# Designing a minibinder against LivG

LivG is the ATP-binding protein of a bacterial high-affinity ABC transporter for branched-chain amino acids. The binder is a helical protein of 91 residues.

Target sequence: MEKLMNDILLDVRGLSKHFGGILALNEVSFSLEKGSVTSLIGPNGAGKTTFINVVTGIHAPDSGEIHFQGEDLAGMEAHLVASKGIGRTFQLVELFSSLNVLENAMVGRHSESHSGMLSCGFSLPSARKEEKRIRDEAMESLIMVGLEKRAPDPISKLPLGERKLVGVARALTMKPRFLMLDEPAGGLAAHEIKNLVELIHQLVSKGLTILVVEHNMPFIMSLSEKVIVLNEGAKIAEGPPQEVRTNEKVIKAYLGEEV

Starting binder sequence: MSERFLNLIKDLLEIIKEYKDNEKLKEAYDDVKKSIKENAEKGPDEVSKSLVKIVKKHIKKLGEDEDIEVAFKVYQLDDAVAYFIQALKLL

The predicted pose of the binder on its target:
């Protein structure tokens, strides 16, 4: 079913990126609809992490455009991209063991720490008033991931699946419109993956648009409405999970790698 | 210096501990560790200022490195330091 174009949240056009002589992204184009779950998959080295880093402003693309809510963000600095409503998690959750769950979520409210320590934003509220606001927002994020009762707990008491959800809550404290999850199912048991899938759908029902970067085809079959496949920096397939799974280019790309 | 401050320093060093085993990232690890040794007694603000400078230095050096994993890890250092600085405000 074709959707109206005004429902497009992210429109990536001809996106390319080199690292030295290595072409990490090669004219990648696709769009994401508002309120959708899309999976970005591919073999190792396919360009998935490079894509996240370029969209979030960590790396500037060599060419192409990244239209988010109608504004081209290509080459924009990471803190400005975040202020436009793009958030992400990292593949490995790096939590501070000496902080409790709530405090780990609170550290997600950094404003100018990418390549810069301070911004004009830090001069506005009193330190105590700003801390209360950050604490309230972190608690809201924990509620969104179902961890509010864990707020006072040390991180050491959490199984891996809950630690990953703390990482998601940390990313949510900036109230993104678009969230990229980097291999969120890695290392999880089957029941934890099921809970993660249900959570992702709940977040989307509350208005989030989510891109899930994964390697594992079976877990994305029930997760996403659309799957995008990268191989050697280029998009080789896009469509519903059932069509992508049987795509010969996709099958061939994964046969060149142990899955 | 407070116990919580010491513990956050240990957490940061644990987060980046594998950098010491990479030939290109080892200098960044050593710079962070040296900065902490030199500035911890002066307080969290001086540690934060020093770490921001170190991150900027290594992003400039390694952020476009031809080894893509090195380029990604130096930006992971940026995020780790950013979270650390925000965590210091909880003290």
């Amino acid at each position: 079913m074709e959707k109206l174009m005004n429902d497009i949240l992210l429109d990536v056009r001809g996106l390319s990126k080199h690292f030295g002589g290595i072409l990490a992204l090669n004219e990648v184009s696709f769009s994401l609809e508002k309120g959708s779950v899309t999976s970005l998959i591919g073999p190792n080295g396919a360009g998935k992490t490079t894509f996240i880093n370029v969209v979030t402003g960590i790396h500037a693309p060599d060419s192409g455009e990244i239209h988010f809510q109608g504004e081209d963000l290509a080459g924009m600095e990471a803190h400005l991209v975040a202020s436009k409503g793009i958030g992400r998690t990292f593949q490995l959750v790096e939590l501070f063991s000496s902080l409790n769950v709530l405090e780990n979520a609170m550290v997600g409210r950094h404003s100018e720490s990418h390549s810069g320590m301070l911004s004009c934003g830090f001069s506005l509220p009193s330190a105590r008033k700003e801390e209360k606001r950050i604490r309230d927002e972190a608690m809201e994020s924990l509620i969104m991931v179902g961890l509010e009762k864990r707020a006072p707990d040390p991180i050491s008491k959490l199984p891996l699946g809950e630690r990953k959800l703390v990482g998601v809550a940390r990313a949510l404290t900036m109230k993104p419109r678009f969230l990229m999850l980097d291999e969120p199912a890695g290392g999880l048991a089957a029941h934890e993956i099921k809970n993660l899938v249900e959570l992702i759908h709940q977040l989307v029902s509350k208005g989030l648009t989510i891109l899930v970067v994964e390697h594992n085809m079976p877990f994305i079959m029930s997760l996403s409405e659309k799957v995008i496949v990268l191989n050697e920096g280029a998009k080789i397939a896009e469509g519903p999970p059932q069509e992508v799974r049987t795509n010969e280019k996709v099958i061939k790309a994964y046969l060149g790698e142990e899955v | 210096m407070s116990e919580r401050f010491l513990n956050l320093i240990k957490d940061l060093l644990e987060i980046i501990k594998e950098y010491k085993d990479n030939e290109k990232l080892k200098e960044a690890y050593d710079d962070v560790k040296k900065s902490i040794k030199e500035n911890a007694e002066k307080g969290p603000d001086e540690v934060s200022k020093s770490l921001v400078k170190i991150v900027k230095k290594h992003i400039k050096k390694l952020g476009e490195d031809e080894d893509i994993e090195v380029a990604f890890k130096v930006y992971q250092l940026d995020d780790a330091v950013a979270y650390f600085i925000q965590a210091l405000k909880l003290l």

The site runs from the target's Phe19 and Ile58, past the loop bearing Phe90 and Phe96, to the stretch around Val107, His110 and His114. The starting binder meets it mainly with helices 1 and 4. All structures and outcomes here are computed predictions, and none comes from an experiment.

## Y75F

The calculation rates this variant about level with the starting design. Tyr75, on binder helix 4, hydrogen-bonds to the backbone of the target's Ile58 and packs against Ile58 and His59. Phenylalanine lacks the hydroxyl and loses the bond, but its ring stays on Ile58 and trades His59 for His114. The bond therefore seems dispensable. With no gain, Tyr75 stays.

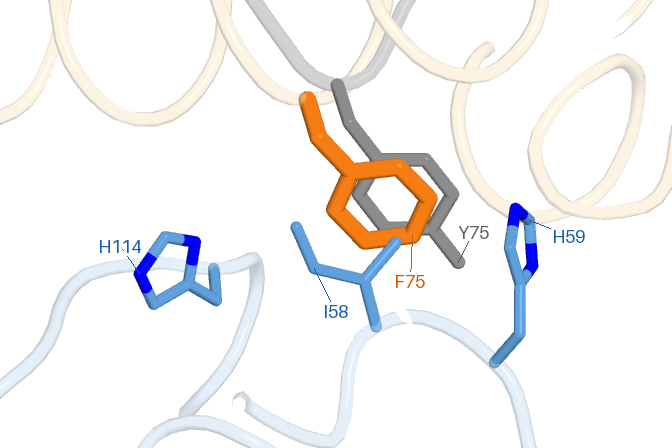
Y75F beside the target's Ile58, His59 and His114, with the old side chain gray, the new one orange and target residues blue. Throughout, dashed lines are the polar contacts of just the one model drawn; the discussion ignores those that don't recur across predictions.

## Y83E

Y83E is favored by the calculation over the starting design. Tyr83, also on helix 4, lies against the target's Phe96, Val107, His110 and Arg170. Glutamate still packs with Phe96, Val107 and His110, and its carboxylate forms a salt bridge with Arg170. That charge pairing plausibly outweighs losses elsewhere, including the hydrogen bond from the binder's Tyr75. This becomes the best design so far.

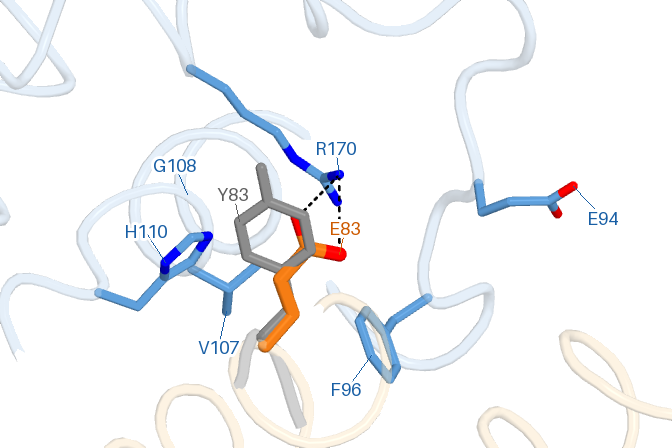
Y83E among the target's Phe96, Val107, His110 and Arg170.

## Q86G

The calculation strongly disfavors Q86G relative to the Glu83 design. The binder's Gln86 packs against the target's Val107, Arg109 and His110 and hydrogen-bonds to the Arg109 backbone. Glycine only grazes His110 and Ser111. New hydrogen bonds from the binder's Asp11 and Lys89 do not compensate. Both the missing side chain and glycine's tendency to loosen a helix may contribute, and Gln86 is kept.

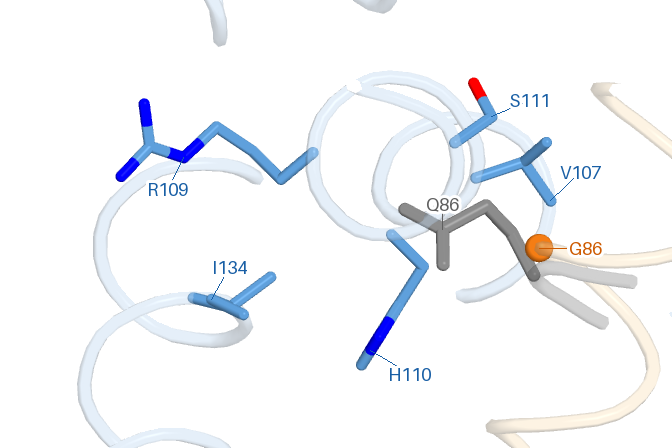
Q86G near the target's Val107, Arg109, His110 and Ser111.

## D78A/D79L/I85T

Together, these helix 4 substitutions are strongly disfavored. The binder's Asp78 and Asp79 both hydrogen-bond to the target's His114. Ala78 hardly reaches it, while Leu79 keeps the packing on the target's Phe90 and adds His110 but cannot make the bond. Thr85 gives up Ile85's faint contact with the target's Met117. Losing the polar links to His114 is a likely cost, though no single substitution can be blamed. None is carried forward.

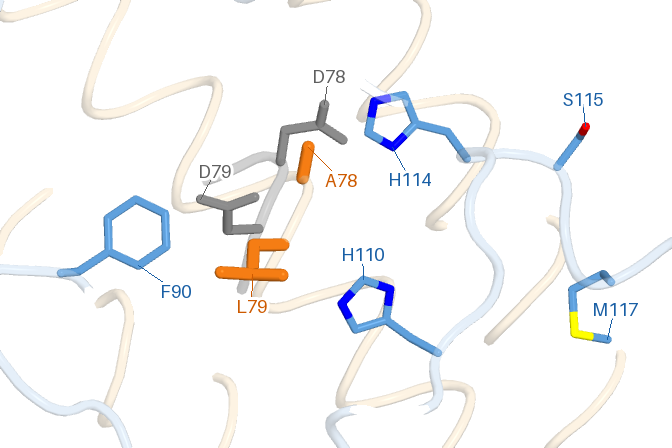
D78A and D79L with the target's Phe90, His110 and His114.

## V81Q

This variant is strongly disfavored, and the calculation cannot place it reliably on the target. Val81 on binder helix 4 only brushes the target's Met117, so its contacts do not explain the result. A longer, polar glutamine may disturb the binder's own packing. Valine remains.

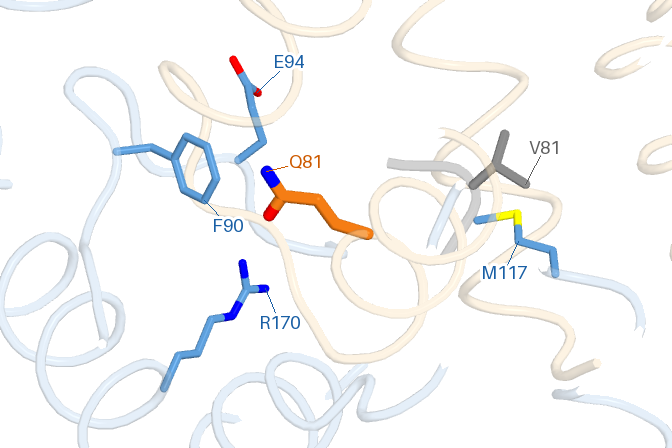
V81Q laid onto the earlier design's pose, near the target's Phe90, Glu94, Met117 and Arg170.

## A87Q

Against the best design so far, A87Q is heavily disfavored. Ala87 on binder helix 4 lightly touches the target's Leu99 and Val107, whereas the glutamine variant has no dependable binding pose. There may be too little room for a long side chain beside these hydrophobic residues. Alanine is retained.

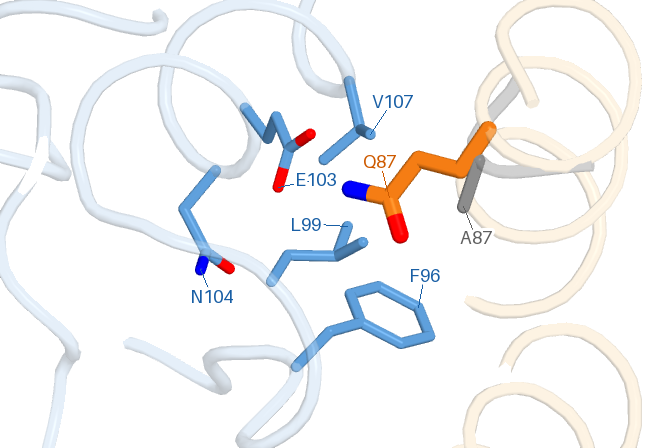
A87Q superimposed on the earlier design's pose, with the target's Phe96, Leu99, Glu103 and Val107.

## K56R/I68S/E83I

The calculation strongly disfavors this combination. Lys56 on binder helix 3 hydrogen-bonds to the backbone of the target's Ser115, but arginine makes no lasting contact. On helix 4, Ile68 packs against the target's Phe19 and Ile22, while the small, polar serine only skims Phe19 and nearby residues. Ile83 preserves the packing of Glu83 but has no charge to pair with the target's Arg170. Each substitution removes an interaction, so their shares of the cost are unclear, and all are dropped.

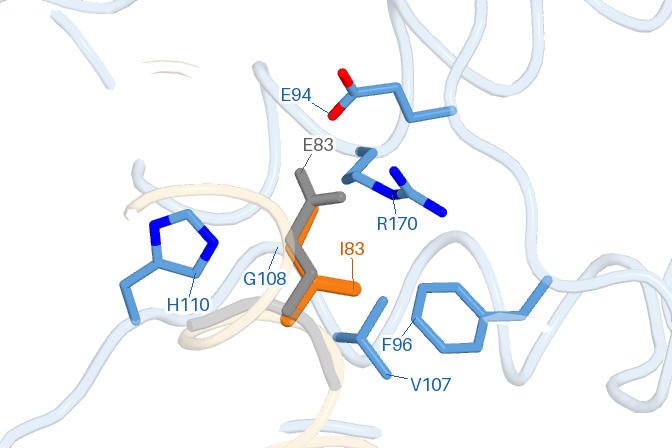
E83I facing the target's Phe96, Val107, His110 and Arg170.

## A87L

A87L is also strongly disfavored by the calculation, which leaves its position on the target uncertain. Leucine ought to suit the greasy surface of the target's Leu99 and Val107, which the binder's Ala87 just reaches. Since polar and nonpolar replacements both fare badly, size is the likelier problem. Ala87 stays.

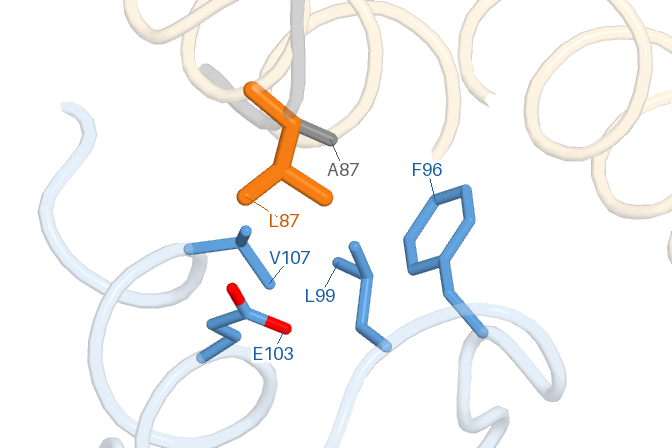
A87L laid onto the earlier design's pose, next to the target's Phe96, Leu99, Glu103 and Val107.

## I15V/D78Q/F84W

This variant is heavily disfavored and yields no trustworthy model of the complex. In the best design so far, Ile15 on binder helix 1 and Phe84 on helix 4 both pack against the target's Phe96, with Ile15 also touching Glu94. The binder's Asp78 hydrogen-bonds to the target's His114. Shrinking one partner of Phe96 and enlarging another could spoil the fit, as could the longer, neutral Gln78. These effects cannot be separated, and the substitutions are discarded.

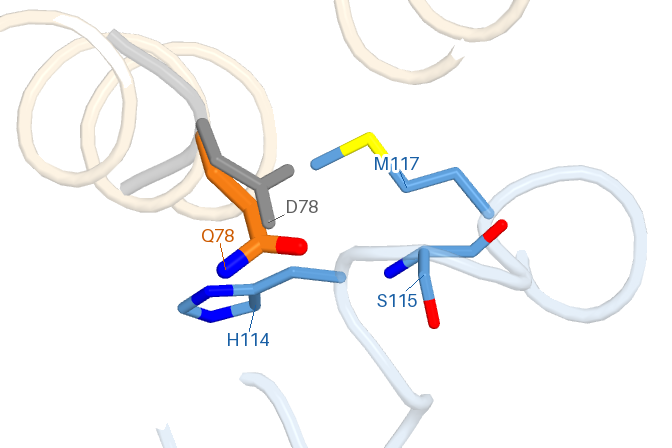
D78Q placed on the earlier design's pose, beside the target's His114, Ser115 and Met117.

## F84D

The calculation strongly disfavors F84D and finds no reliable placement for it. The binder's Phe84 rests its ring on the target's Phe96. Aspartate removes that aromatic surface and would bring a charge into a hydrophobic contact, where shedding water is costly. Phe84 is kept.

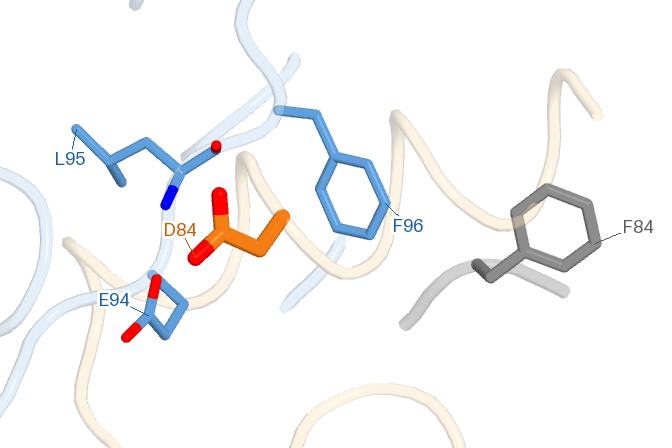
F84D laid onto the earlier design's pose, with the target's Glu94, Leu95 and Phe96.

## L90K

L90K is strongly disfavored, with no well-defined pose. Leu90, near the end of binder helix 4, packs against the target's Glu103, Met106 and Glu131. Lysine might be expected to pair with those glutamates, but the result suggests that leucine's compact hydrophobic shape matters more. Leucine stays.

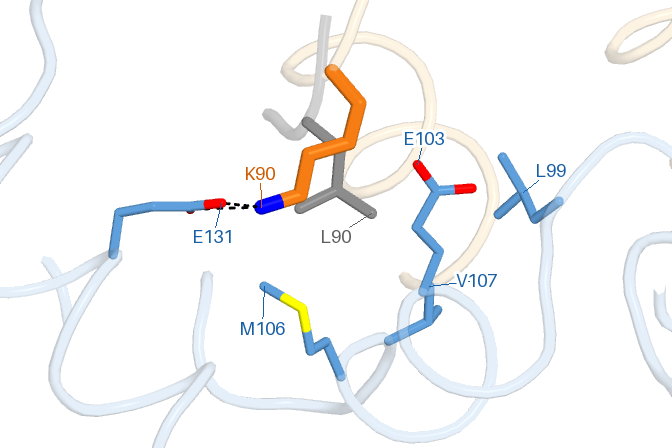
L90K near the target's Leu99, Glu103, Met106 and Glu131.

## S50A/E83F/I85F

This set is disfavored by the calculation compared with the Glu83 design. Position 50 on binder helix 3 has no persistent target contact as serine or alanine. Phe83 packs against the target's Phe90, Phe96, Val107 and Arg170, giving up the salt bridge and the contact with His110. Phe85 reaches the target's Leu118, where Ile85 only brushed Met117. The added aromatic packing does not pay off in this combination, though the responsible substitution is unknown. None is adopted.

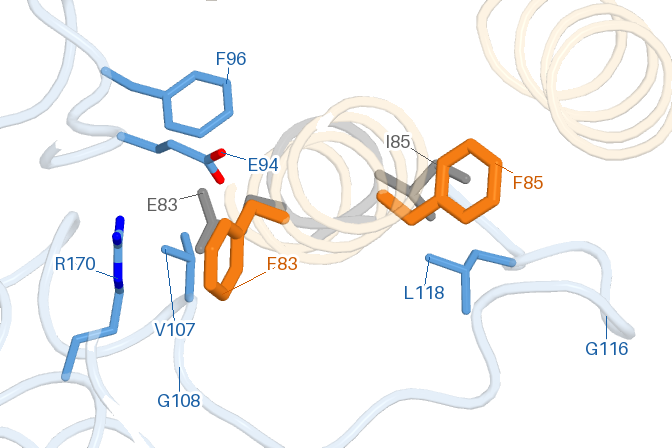
E83F and I85F with the target's Phe96, Val107, Leu118 and Arg170.

## D78A/D79P/Q86G

The calculation heavily disfavors this variant and cannot settle on how it sits. The substitutions remove the binder side chains that hydrogen-bond to the target's His114 and to the Arg109 backbone. They also put proline and glycine, both poor helix formers, into helix 4. Q86G is already very costly alone, so the result says little about the other two. All are left behind.

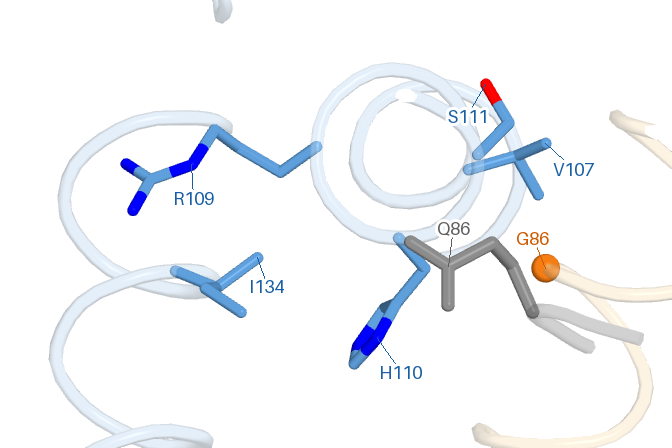
Q86G beside the target's Val107, Arg109, His110 and Ser111.

## V52S

V52S is disfavored relative to the best design so far. Val52 on binder helix 3 packs against the target's Met117, while serine finds no steady partner. Farther away, the binder's Glu64 loses its salt bridge to the target's Lys17, and some packing on Phe19 and Ile22 goes too. Giving up a contact at position 52 without replacing it probably contributes. The substitution is not kept.

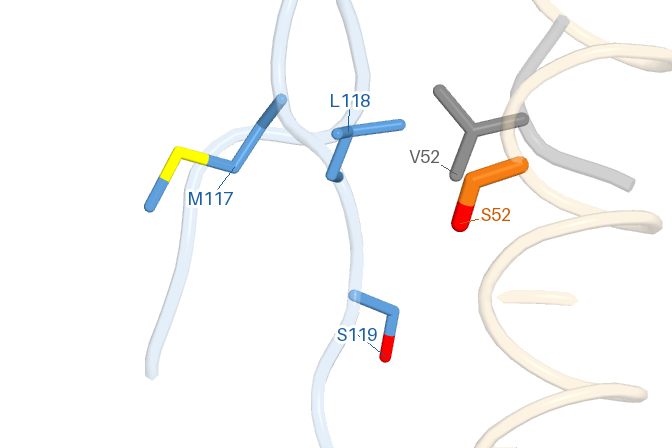
V52S near the target's Met117, Leu118 and Ser119.

## D78H

The calculation disfavors D78H. The binder's Asp78 packs against and hydrogen-bonds to the target's His114, whereas histidine lies against Met117 instead. The binder's Asp79 also loses its packing on the target's Phe90, and Gln86 its bond to the Arg109 backbone. A carboxylate appears to be the better partner for His114 in this pose, so Asp78 remains.

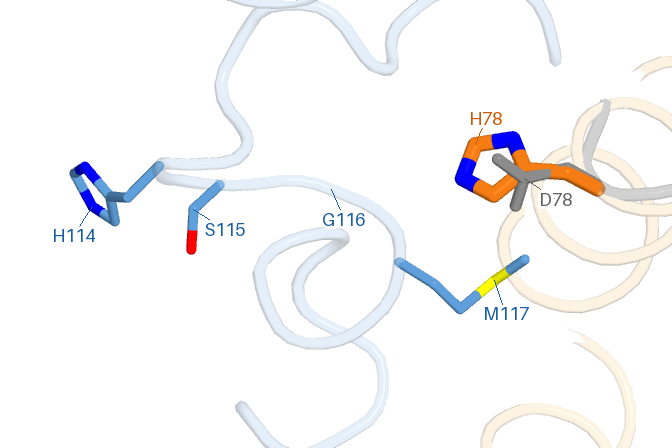
D78H with the target's His114, Ser115, Gly116 and Met117.

## N7D

N7D is disfavored by the calculation. Asn7 on binder helix 1 scarcely meets the target's Ser98, and aspartate actually packs against it. However, distant contacts with the target's Lys17, Phe19 and Thr50 disappear. The local contacts do not explain the outcome, and Asn7 is retained.

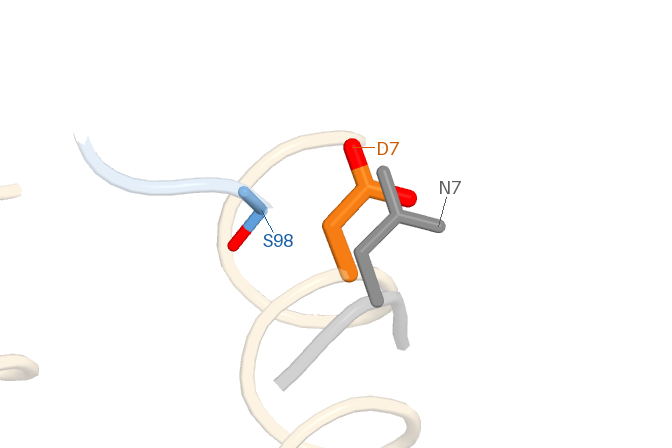
N7D next to the target's Ser98.

## K37E/V52D/E83F

This variant is favored by the calculation over the Glu83 design. Position 37 on binder helix 2 makes no steady target contact before or after. Asp52 exchanges valine's packing on the target's Met117 for packing and a hydrogen bond with His114. Phe83 gives up the salt bridge but lies against the target's Val93, Phe96, Val107, Gly108, His110 and Arg170.

The pose shifts as well. Binder helix 4 gains packing on the target's Thr49, Ala78 and Phe90, while losing Ile22 and some contact with Phe19. The new polar link and the well-enclosed ring are plausible reasons for the gain. Neither is tested alone, and Phe83 also appears in a disfavored variant, so the credit belongs to the combination. All three substitutions are carried forward.

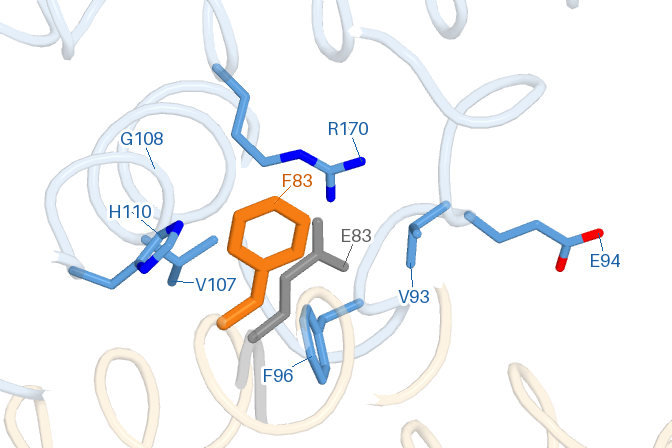
E83F among the target's Val93, Phe96, Val107, Gly108, His110 and Arg170.

## The final design

The best design overall differs from the start by K37E/V52D/Y83F, with position 83 having passed through glutamate. It is strongly favored over the starting design, and its interface is predicted with confidence.

Final binder sequence: MSERFLNLIKDLLEIIKEYKDNEKLKEAYDDVKKSIEENAEKGPDEVSKSLDKIVKKHIKKLGEDEDIEVAFKVYQLDDAVAFFIQALKLL

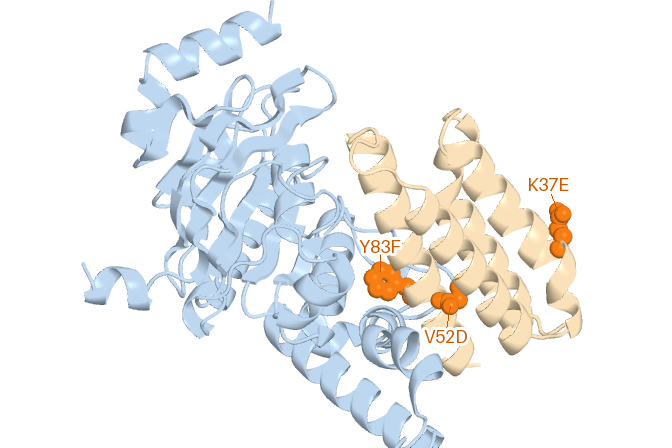
The whole final complex, with the target pale blue, the binder pale orange and side chains that differ from the start as orange spheres.

## What the predictions favor on LivG

The predictions favor a hydrophobic cluster around the target's Phe96, supplied by the binder's Leu8, Ile15, Phe83 and Phe84. Position 83 can use either a glutamate that pairs with the target's Arg170 or, alongside Glu37 and Asp52, a broadly packed phenylalanine. Nearby, the binder does best with a small alanine at 87, glutamine at 86 and leucine at 90. Its Ile68, Phe72 and Tyr75 extend the nonpolar surface toward the target's Phe19, Thr49 and Ile58, and phenylalanine serves about as well at 75 in the starting design.

Polar contacts surround this packing. The target's His114 appears to suit an aspartate, offered from binder positions 78 and 79 in the earlier pose and from 52 in the final one. In the final model, the binder's Arg4, Asp65 and Asp79 form salt bridges with the target's Glu103, Lys17 and Arg88, respectively, and its Asp11 hydrogen-bonds to Ser97 and Ser98.

The predictions argue most strongly against larger side chains at binder position 87, aspartate at 84, lysine at 90, glutamine at 81 and glycine at 86. Serine at 52, histidine at 78 and aspartate at 7 carry smaller but clear costs.